Shaping an antibody Fv against Allisonella dephospho-CoA kinase

The target is dephospho-CoA kinase from Allisonella, the enzyme that completes coenzyme A synthesis. Its site spans helices, strands and loops, mixing hydrophobic side chains with charged and polar ones.

Target sequence: MFIIGLTGGIGSGKSTIASWFRDWHIPVIDGDKLAREAVNPGSPVLSILADAFGKEILSEEGTLKRRQLGQIVFQDKAKLSRLNQIMHPAIWHLVESRIKACKDAGEKLAVLDMPLLIEAGWQSRVDSVWVVYVSTEVQISRVMKRDGLKRSQVMAIMQNQIPVEEKLSYADVIINNEGSEENTRRQVLQELSKISEFTWQK

Starting Fv: VH: EVQLVESGGGLIQPGGSLRLSCAASGFTFSNYAMSWVRQAPGKGLEWVSVILTYGITFYADSVKGRFTISRDNSKNTLYLQMSSLRAEDTAVYYCARQEYRIMAYWGQGTMVTVSS VL: DIQMTQSPFTLSASVGDRVTITCRASQSIGKKLNWYQQKPGKAPKLLIYAASNLQSGVPSRFSGSESGTDFTLTISSLQPEDFATYYCQQYLTVPYTFGQGTKVEIK

Here is the predicted structure of the unmutated complex.
Amino acid sequence: MFIIGLTGGIGSGKSTIASWFRDWHIPVIDGDKLAREAVNPGSPVLSILADAFGKEILSEEGTLKRRQLGQIVFQDKAKLSRLNQIMHPAIWHLVESRIKACKDAGEKLAVLDMPLLIEAGWQSRVDSVWVVYVSTEVQISRVMKRDGLKRSQVMAIMQNQIPVEEKLSYADVIINNEGSEENTRRQVLQELSKISEFTWQK
Amino acid sequence: EVQLVESGGGLIQPGGSLRLSCAASGFTFSNYAMSWVRQAPGKGLEWVSVILTYGITFYADSVKGRFTISRDNSKNTLYLQMSSLRAEDTAVYYCARQEYRIMAYWGQGTMVTVSS
Amino acid sequence: DIQMTQSPFTLSASVGDRVTITCRASQSIGKKLNWYQQKPGKAPKLLIYAASNLQSGVPSRFSGSESGTDFTLTISSLQPEDFATYYCQQYLTVPYTFGQGTKVEIK
């Protein structure tokens, strides 16, 4: 099975492209969804997190207080690195399970939709790395408008990500999303047509 | 057929400047990323630089700040502007067409000798 | 940077021999590895891409395989025209890096 790793910085419009893959009946493995599943109630990861960051990150029902954990690691690179060391293996285990389900269903092509694909070091675990690219200033402008955030807030979020231009050093495919939606869609369709595991009904 | 022909090599003194050209034909030049790769006499291959279809560039650390890769899509030509040349820059310089970072097509190379 | 360690540096073999050349990456690169052949005074020629895919026009006696970070180029029955230097190269990320080369000499 051929695996596309779909990534891009905040505000790049990657979710639009992921929606097109779903419309075209290509399996999409949602990395953000799996990150949430990794810390569902009853997960063994929760006790590891509590040991690392304190029991107060868990509710009395045993659910993760995501906002409180976020505050603990916000602007603290050492604590964020510790969080990632715990989370990345757990998330990848779930990704492998979803990949296996796709293979067992006879799928020839799947998309791993992972905003932090490169930050997690998973670029070598996919067959093709697709980076949805917009310039840093376009990222900032789009996120400010979409989320009602100040420029400084957007830049703080972006400091925890590899800059989008640096992500291009890992890209097998670059999808430029600075122009019209039609232009972006044409780029995606052109690149899909080059993948032998992908066949349109002709 | 794909053709890549390098030119502009020669003898230059340390600290000097030189511009290499790579003339491309037989394909739509603007659709492909292009790389420079060099080989010092009797040595192995060393990647130097790449320019992507969107004009984004990357450089090996050994040449960063001294070499500038560029392209002119209207002339189907790739360039390497070399400055502050050193003896260790002595090499045959190849241009290569990339298909998703795979260098399948190479020119025949041009020799650059940096000697006092 | 990703280092590529190639072995042996020199190999002597007879026509008809099975030849294997190995390359080890300093970290996981998946299947993002090429093999090139270079004859004296000539540009490199791509043989294998993505670890195991034979480039168009390359004889079927050439094959590539991988296990973890170890990559192997195999020539099933060496021919006189296979006398050359062979390079592996990773393309996971820039800088793209090559092995030191393996010179195959006819015994």

Numbering runs sequentially along each chain, not by an antibody scheme. Every structure and outcome here is computed, with a predicted interface score standing in for an assay. Each mutant is made from, and compared with, the incumbent, the best design so far.

At the start, heavy CDR-H2 lies against target Tyr133, Leu168 and Ile174, while heavy Tyr100 and Arg101 of CDR-H3 meet target residues 170 to 173. The light chain reaches target Gln123, Ser124, Asp127, Ser169 and Asp172.

What does heavy I56V do? Heavy Ile56, in CDR-H2, rests against target Tyr133 and Leu168. Predicted binding is weaker, and the incumbent stays. The mutant cannot be placed reliably on the target. Valine is one carbon shorter and may not reach this hydrophobic surface as well.

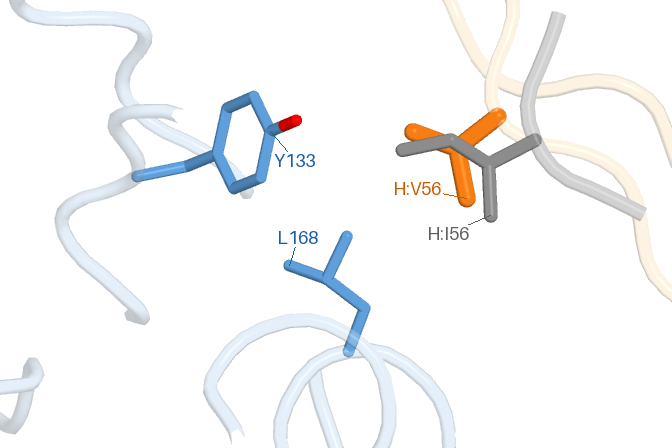
Heavy I56V beside target Tyr133 and Leu168, with the old side chain gray, the new one orange and target residues blue. Throughout, dashed lines are the polar contacts of just the one model drawn; a bond that most other predictions lack is treated as absent in the text.

How does light L92T fare? Light Leu92, in CDR-L3, lies against target Gln123 and Ser124. The substitution is expected to reduce affinity greatly and is dropped. No dependable complex emerges. Although its neighbors are polar, this position may need more nonpolar bulk than threonine offers.

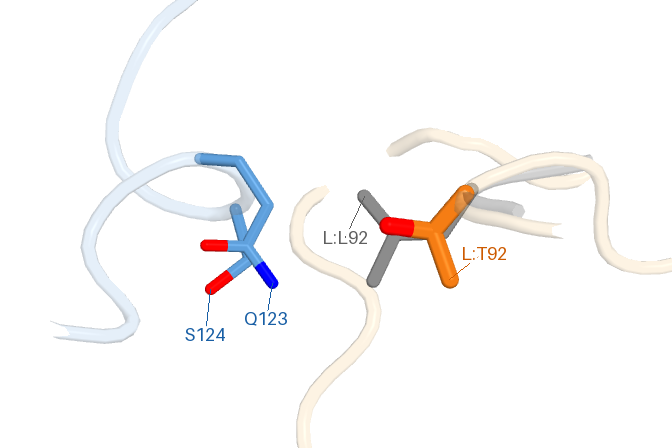
Light L92T with target Gln123 and Ser124.

What happens with light S28Q/G30D? Both original residues sit in CDR-L1 and only graze target Ser124. The mutant is far inferior by the score, so neither substitution is kept. Its placement is uncertain. Larger side chains might crowd this edge, or the loop might need glycine's flexibility, but the two effects cannot be separated.

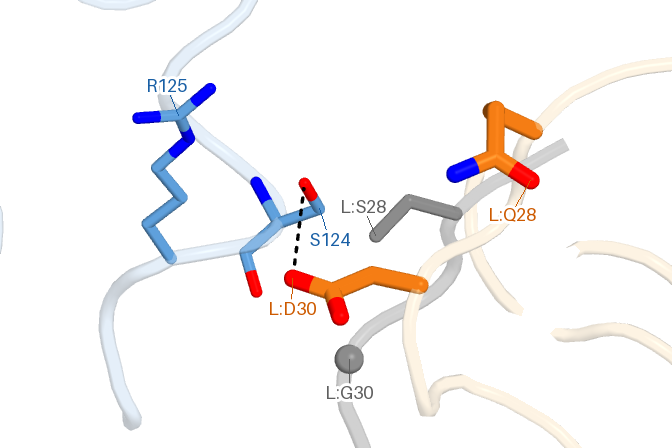
Light S28Q/G30D near target Ser124 and Arg125.

What about light L92I? This exchanges the leucine against target Gln123 and Ser124 for its isomer. Predicted binding is stronger, and the mutant becomes the incumbent. Light Ile92 touches the same residues, so the gain may come from a better fit. Threonine also branches next to the backbone, which suggests that branching alone is not enough without hydrophobic bulk.

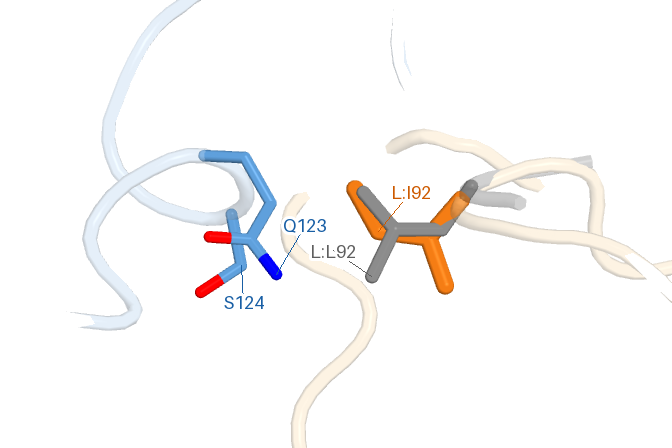
Light L92I with target Gln123 and Ser124.

What follows from heavy T53Y? Heavy Thr53, in CDR-H2, has no lasting contact with the target. Predicted binding is much weaker, and the incumbent is unchanged. The model finds no convincing arrangement for the complex, leaving no contacts to explain why the larger ring fares poorly in this setting.

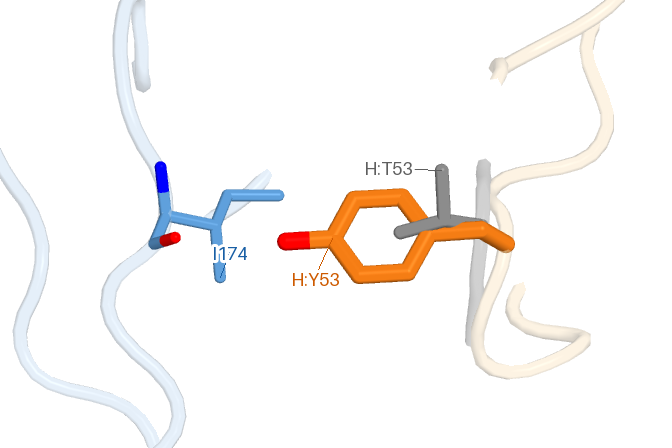
Heavy T53Y near target Ile174.

How does light N53R/V94L compare? Light Asn53, in CDR-L2, touches target Lys202, and light Val94, in CDR-L3, sits against target Ser169. The pair is expected to reduce affinity sharply and is set aside. There is no trustworthy pose. Arginine could repel the lysine, or leucine could crowd the serine, but neither is tested alone.

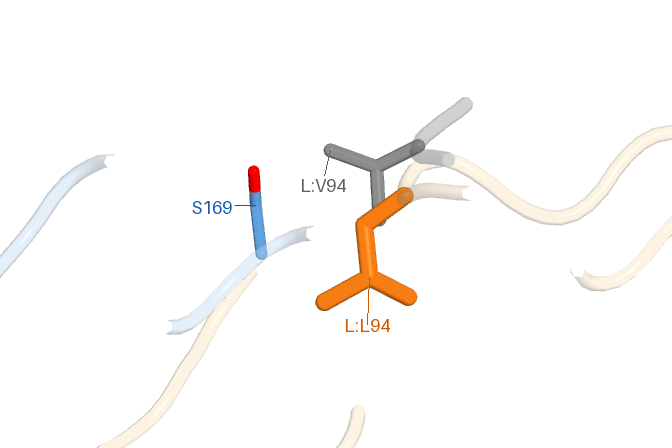
The light V94L substitution beside target Ser169.

What is the effect of heavy L52I? Heavy Leu52, in CDR-H2, leans on target Leu168. The mutant is superior by the score and takes over as incumbent, carrying light L92I with it. Heavy Ile52 keeps the Leu168 contact, and nearby heavy Tyr54 gains a hydrogen bond to target Asn176. The altered branching may settle the loop in a way that aims the tyrosine better.

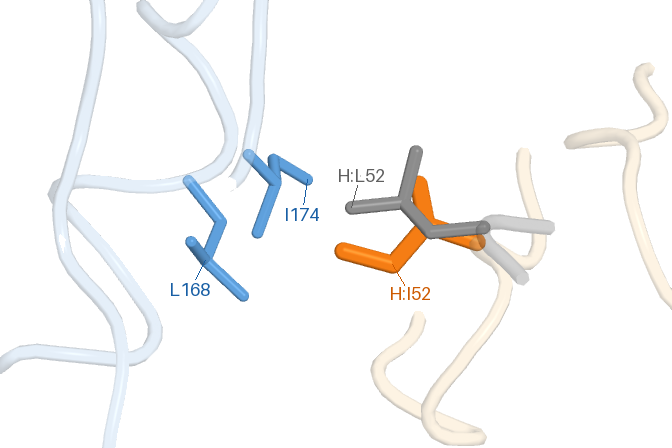
Heavy L52I with target Leu168 and Ile174.

What comes of heavy T53Y/Y54R? Heavy Thr53 makes no regular contact, while heavy Tyr54 lies against target Tyr133 and Asn176 and hydrogen-bonds to the latter. Predicted binding is far weaker, so the incumbent holds. The mutant has no reliable placement. Losing the ring at position 54 plausibly hurts, but T53Y has already fared badly alone, so arginine cannot be singled out.

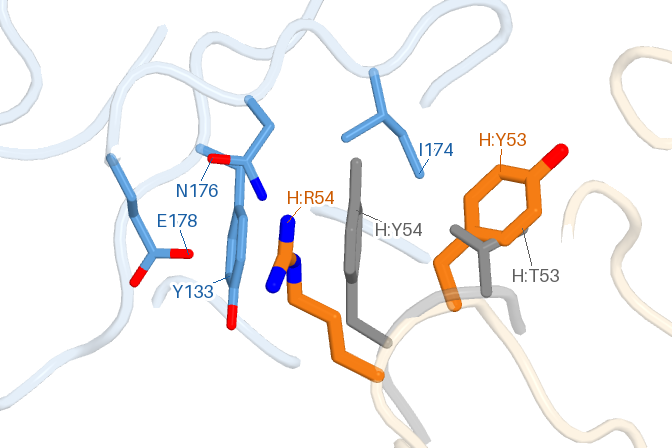
Heavy T53Y/Y54R, laid onto the earlier design's pose, with target Tyr133, Ile174, Asn176 and Glu178.

Where does heavy I56V/M103L land? Heavy Ile56 now touches target Tyr133 and Glu165, and heavy Met103, in CDR-H3, has no persistent target contact. This mutant is greatly inferior by the score and is discarded. Its pose is unresolved. The result agrees with the earlier cost of shortening Ile56, though the leucine's share is unknown.

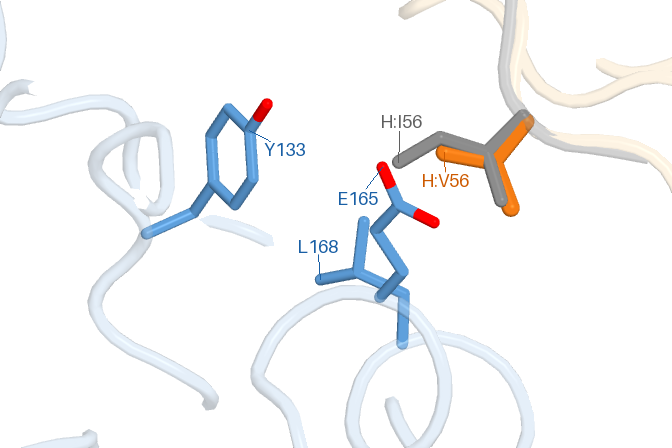
The heavy I56V substitution, laid onto the earlier design's pose, with target Tyr133, Glu165 and Leu168.

What if heavy I56V is paired with light I92V? The heavy isoleucine meets target Tyr133 and Glu165, and the light one meets target Gln123 and Ser124. Together the substitutions are expected to reduce affinity substantially, and both isoleucines stay. The Fv shifts: heavy Val56 and Ile52 move onto target Ile174, heavy Tyr54 leaves target Tyr133, and light Val92 merely brushes its neighbors. New contacts, such as heavy Asn31 against target Lys194, do not make up the loss. Trimming both side chains probably loosens the fit, though their shares are unclear.

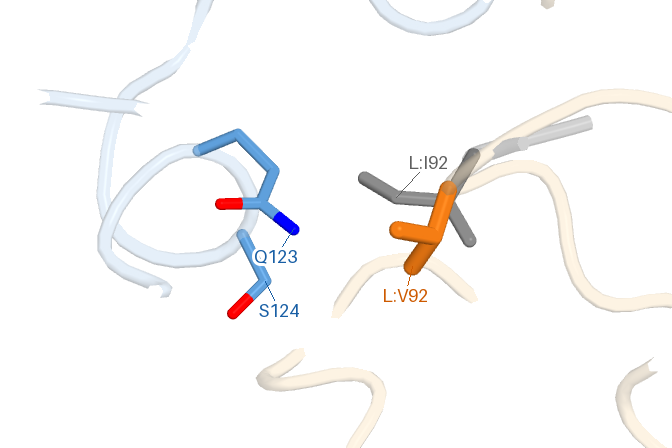
The light I92V substitution with target Gln123 and Ser124.

How about heavy I56G with light G30L? Heavy Ile56 rests on target Tyr133 and Glu165, while light Gly30 skims target Ser124. Predicted binding is much weaker, and neither change is retained. The complex cannot be modelled with confidence. One substitution removes a packing side chain and the other adds bulk where there was none; either could be responsible.

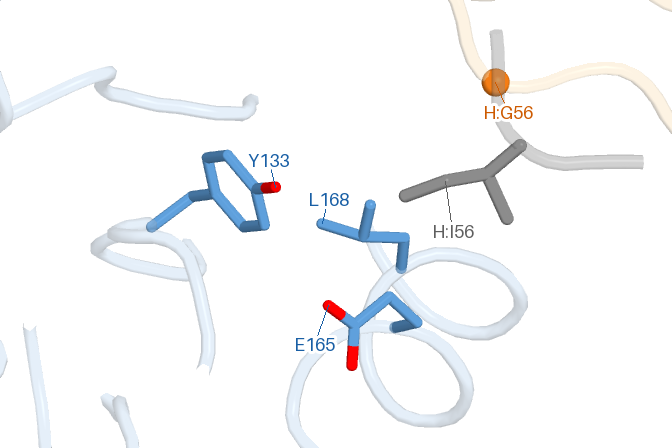
The heavy I56G substitution with target Tyr133, Glu165 and Leu168.

What does heavy T53Y do alongside light P95R? Neither heavy Thr53 nor light Pro95, in CDR-L3, touches the target consistently. The combination is expected to enhance affinity and becomes the incumbent, keeping both earlier isoleucine substitutions. Heavy Tyr53 settles against target Ile174, and light Arg95 forms a salt bridge with target Glu166. Light Thr93 and Val94 gain hydrogen bonds to the backbone of target Ser169, while heavy Arg101 loses its own. Given the earlier results with T53Y, the ring may be tolerated only in this new setting, but neither substitution can take sole credit.

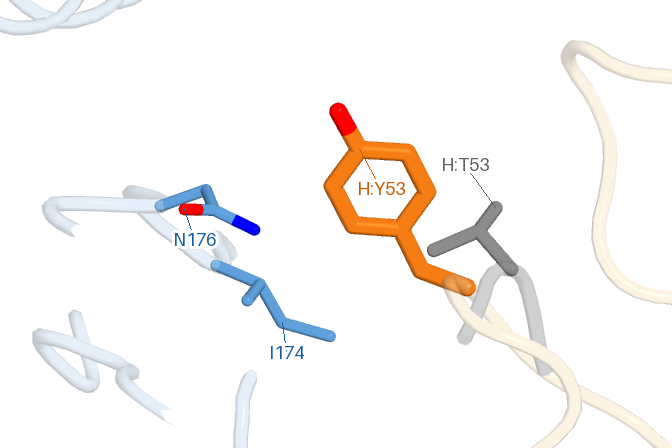
The heavy T53Y substitution with target Ile174 and Asn176.

How does heavy I52M perform? Heavy Ile52 is in contact with target Leu168. The mutant is inferior by the score, so isoleucine remains. Heavy Met52 only lightly touches target Leu168 and Ile174. Heavy Tyr54 also loses its contact with target Tyr133, and heavy Tyr100 its hydrogen bond to target Lys194. Flexible, unbranched methionine probably braces the loop less well.

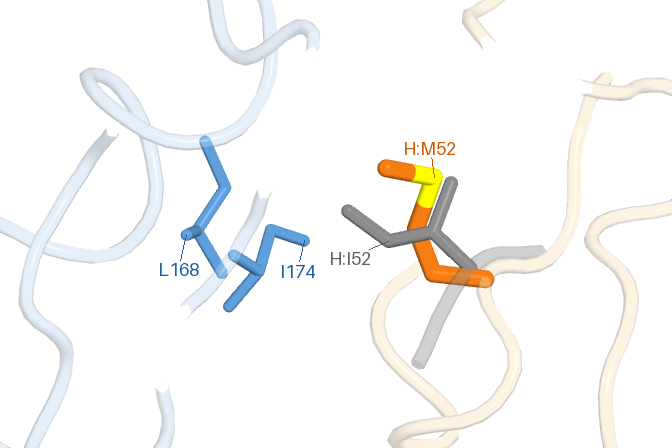
Heavy I52M with target Leu168 and Ile174.

What results from light R95E? Light Arg95 forms the salt bridge with target Glu166. Predicted binding is far weaker, and arginine is kept. Light Glu95 makes no sustained target contact. The reversal removes the bridge and brings like charges near each other, which supports a preference for positive charge here.

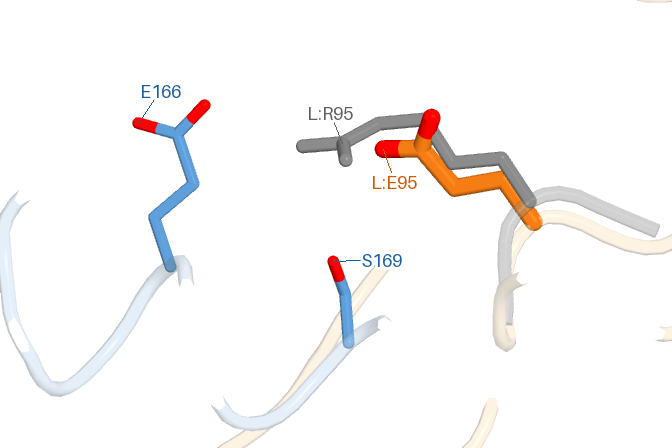
Light R95E with target Glu166 and Ser169.

The best design overall carries heavy L52I/T53Y and light L92I/P95R. It is far superior to the start by the score, and its interface is predicted with confidence.

Final Fv: VH: EVQLVESGGGLIQPGGSLRLSCAASGFTFSNYAMSWVRQAPGKGLEWVSVIIYYGITFYADSVKGRFTISRDNSKNTLYLQMSSLRAEDTAVYYCARQEYRIMAYWGQGTMVTVSS VL: DIQMTQSPFTLSASVGDRVTITCRASQSIGKKLNWYQQKPGKAPKLLIYAASNLQSGVPSRFSGSESGTDFTLTISSLQPEDFATYYCQQYITVRYTFGQGTKVEIK

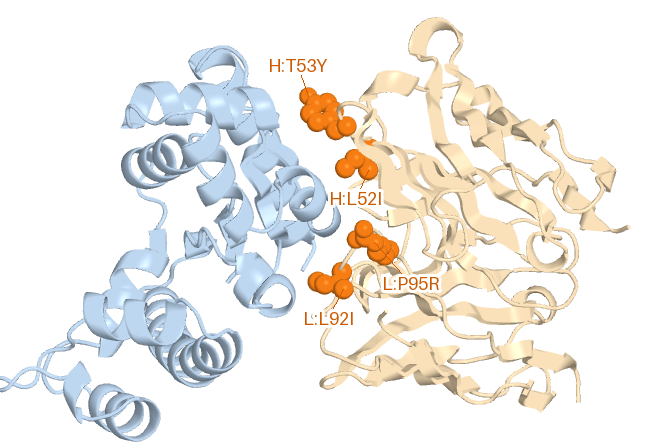
The whole final complex, with the target pale blue, the binder pale orange and side chains that differ from the start as orange spheres.

What does this target want from a binder? The predictions favor hydrophobic and aromatic side chains in CDR-H2: heavy Ile52 against target Leu168, heavy Ile56 against target Tyr133, Glu165 and Leu168, and heavy Tyr54 against target Tyr133 and Asn176. Heavy Tyr53 covers target Ile174, but is favored only in the design that also has light Arg95. In CDR-L3, they favor light Ile92 against target Gln123 and Ser124, and a positive side chain at light 95 facing target Glu166.

Other contacts persist without being tested individually. Heavy Tyr100 hydrogen-bonds to target Glu191 and Lys194, heavy Arg101 and light Lys32 form salt bridges with target Asp172, and heavy Phe58, light Thr93 and light Val94 gather around target Ser169.

The predictions argue against shortening heavy Ile56 or light Ile92, and against methionine at heavy 52 or glutamate at light 95. Replacing heavy Tyr54 or light Asn53, or enlarging light Ser28, Gly30 or Val94, also looks risky, though that evidence comes only from paired substitutions.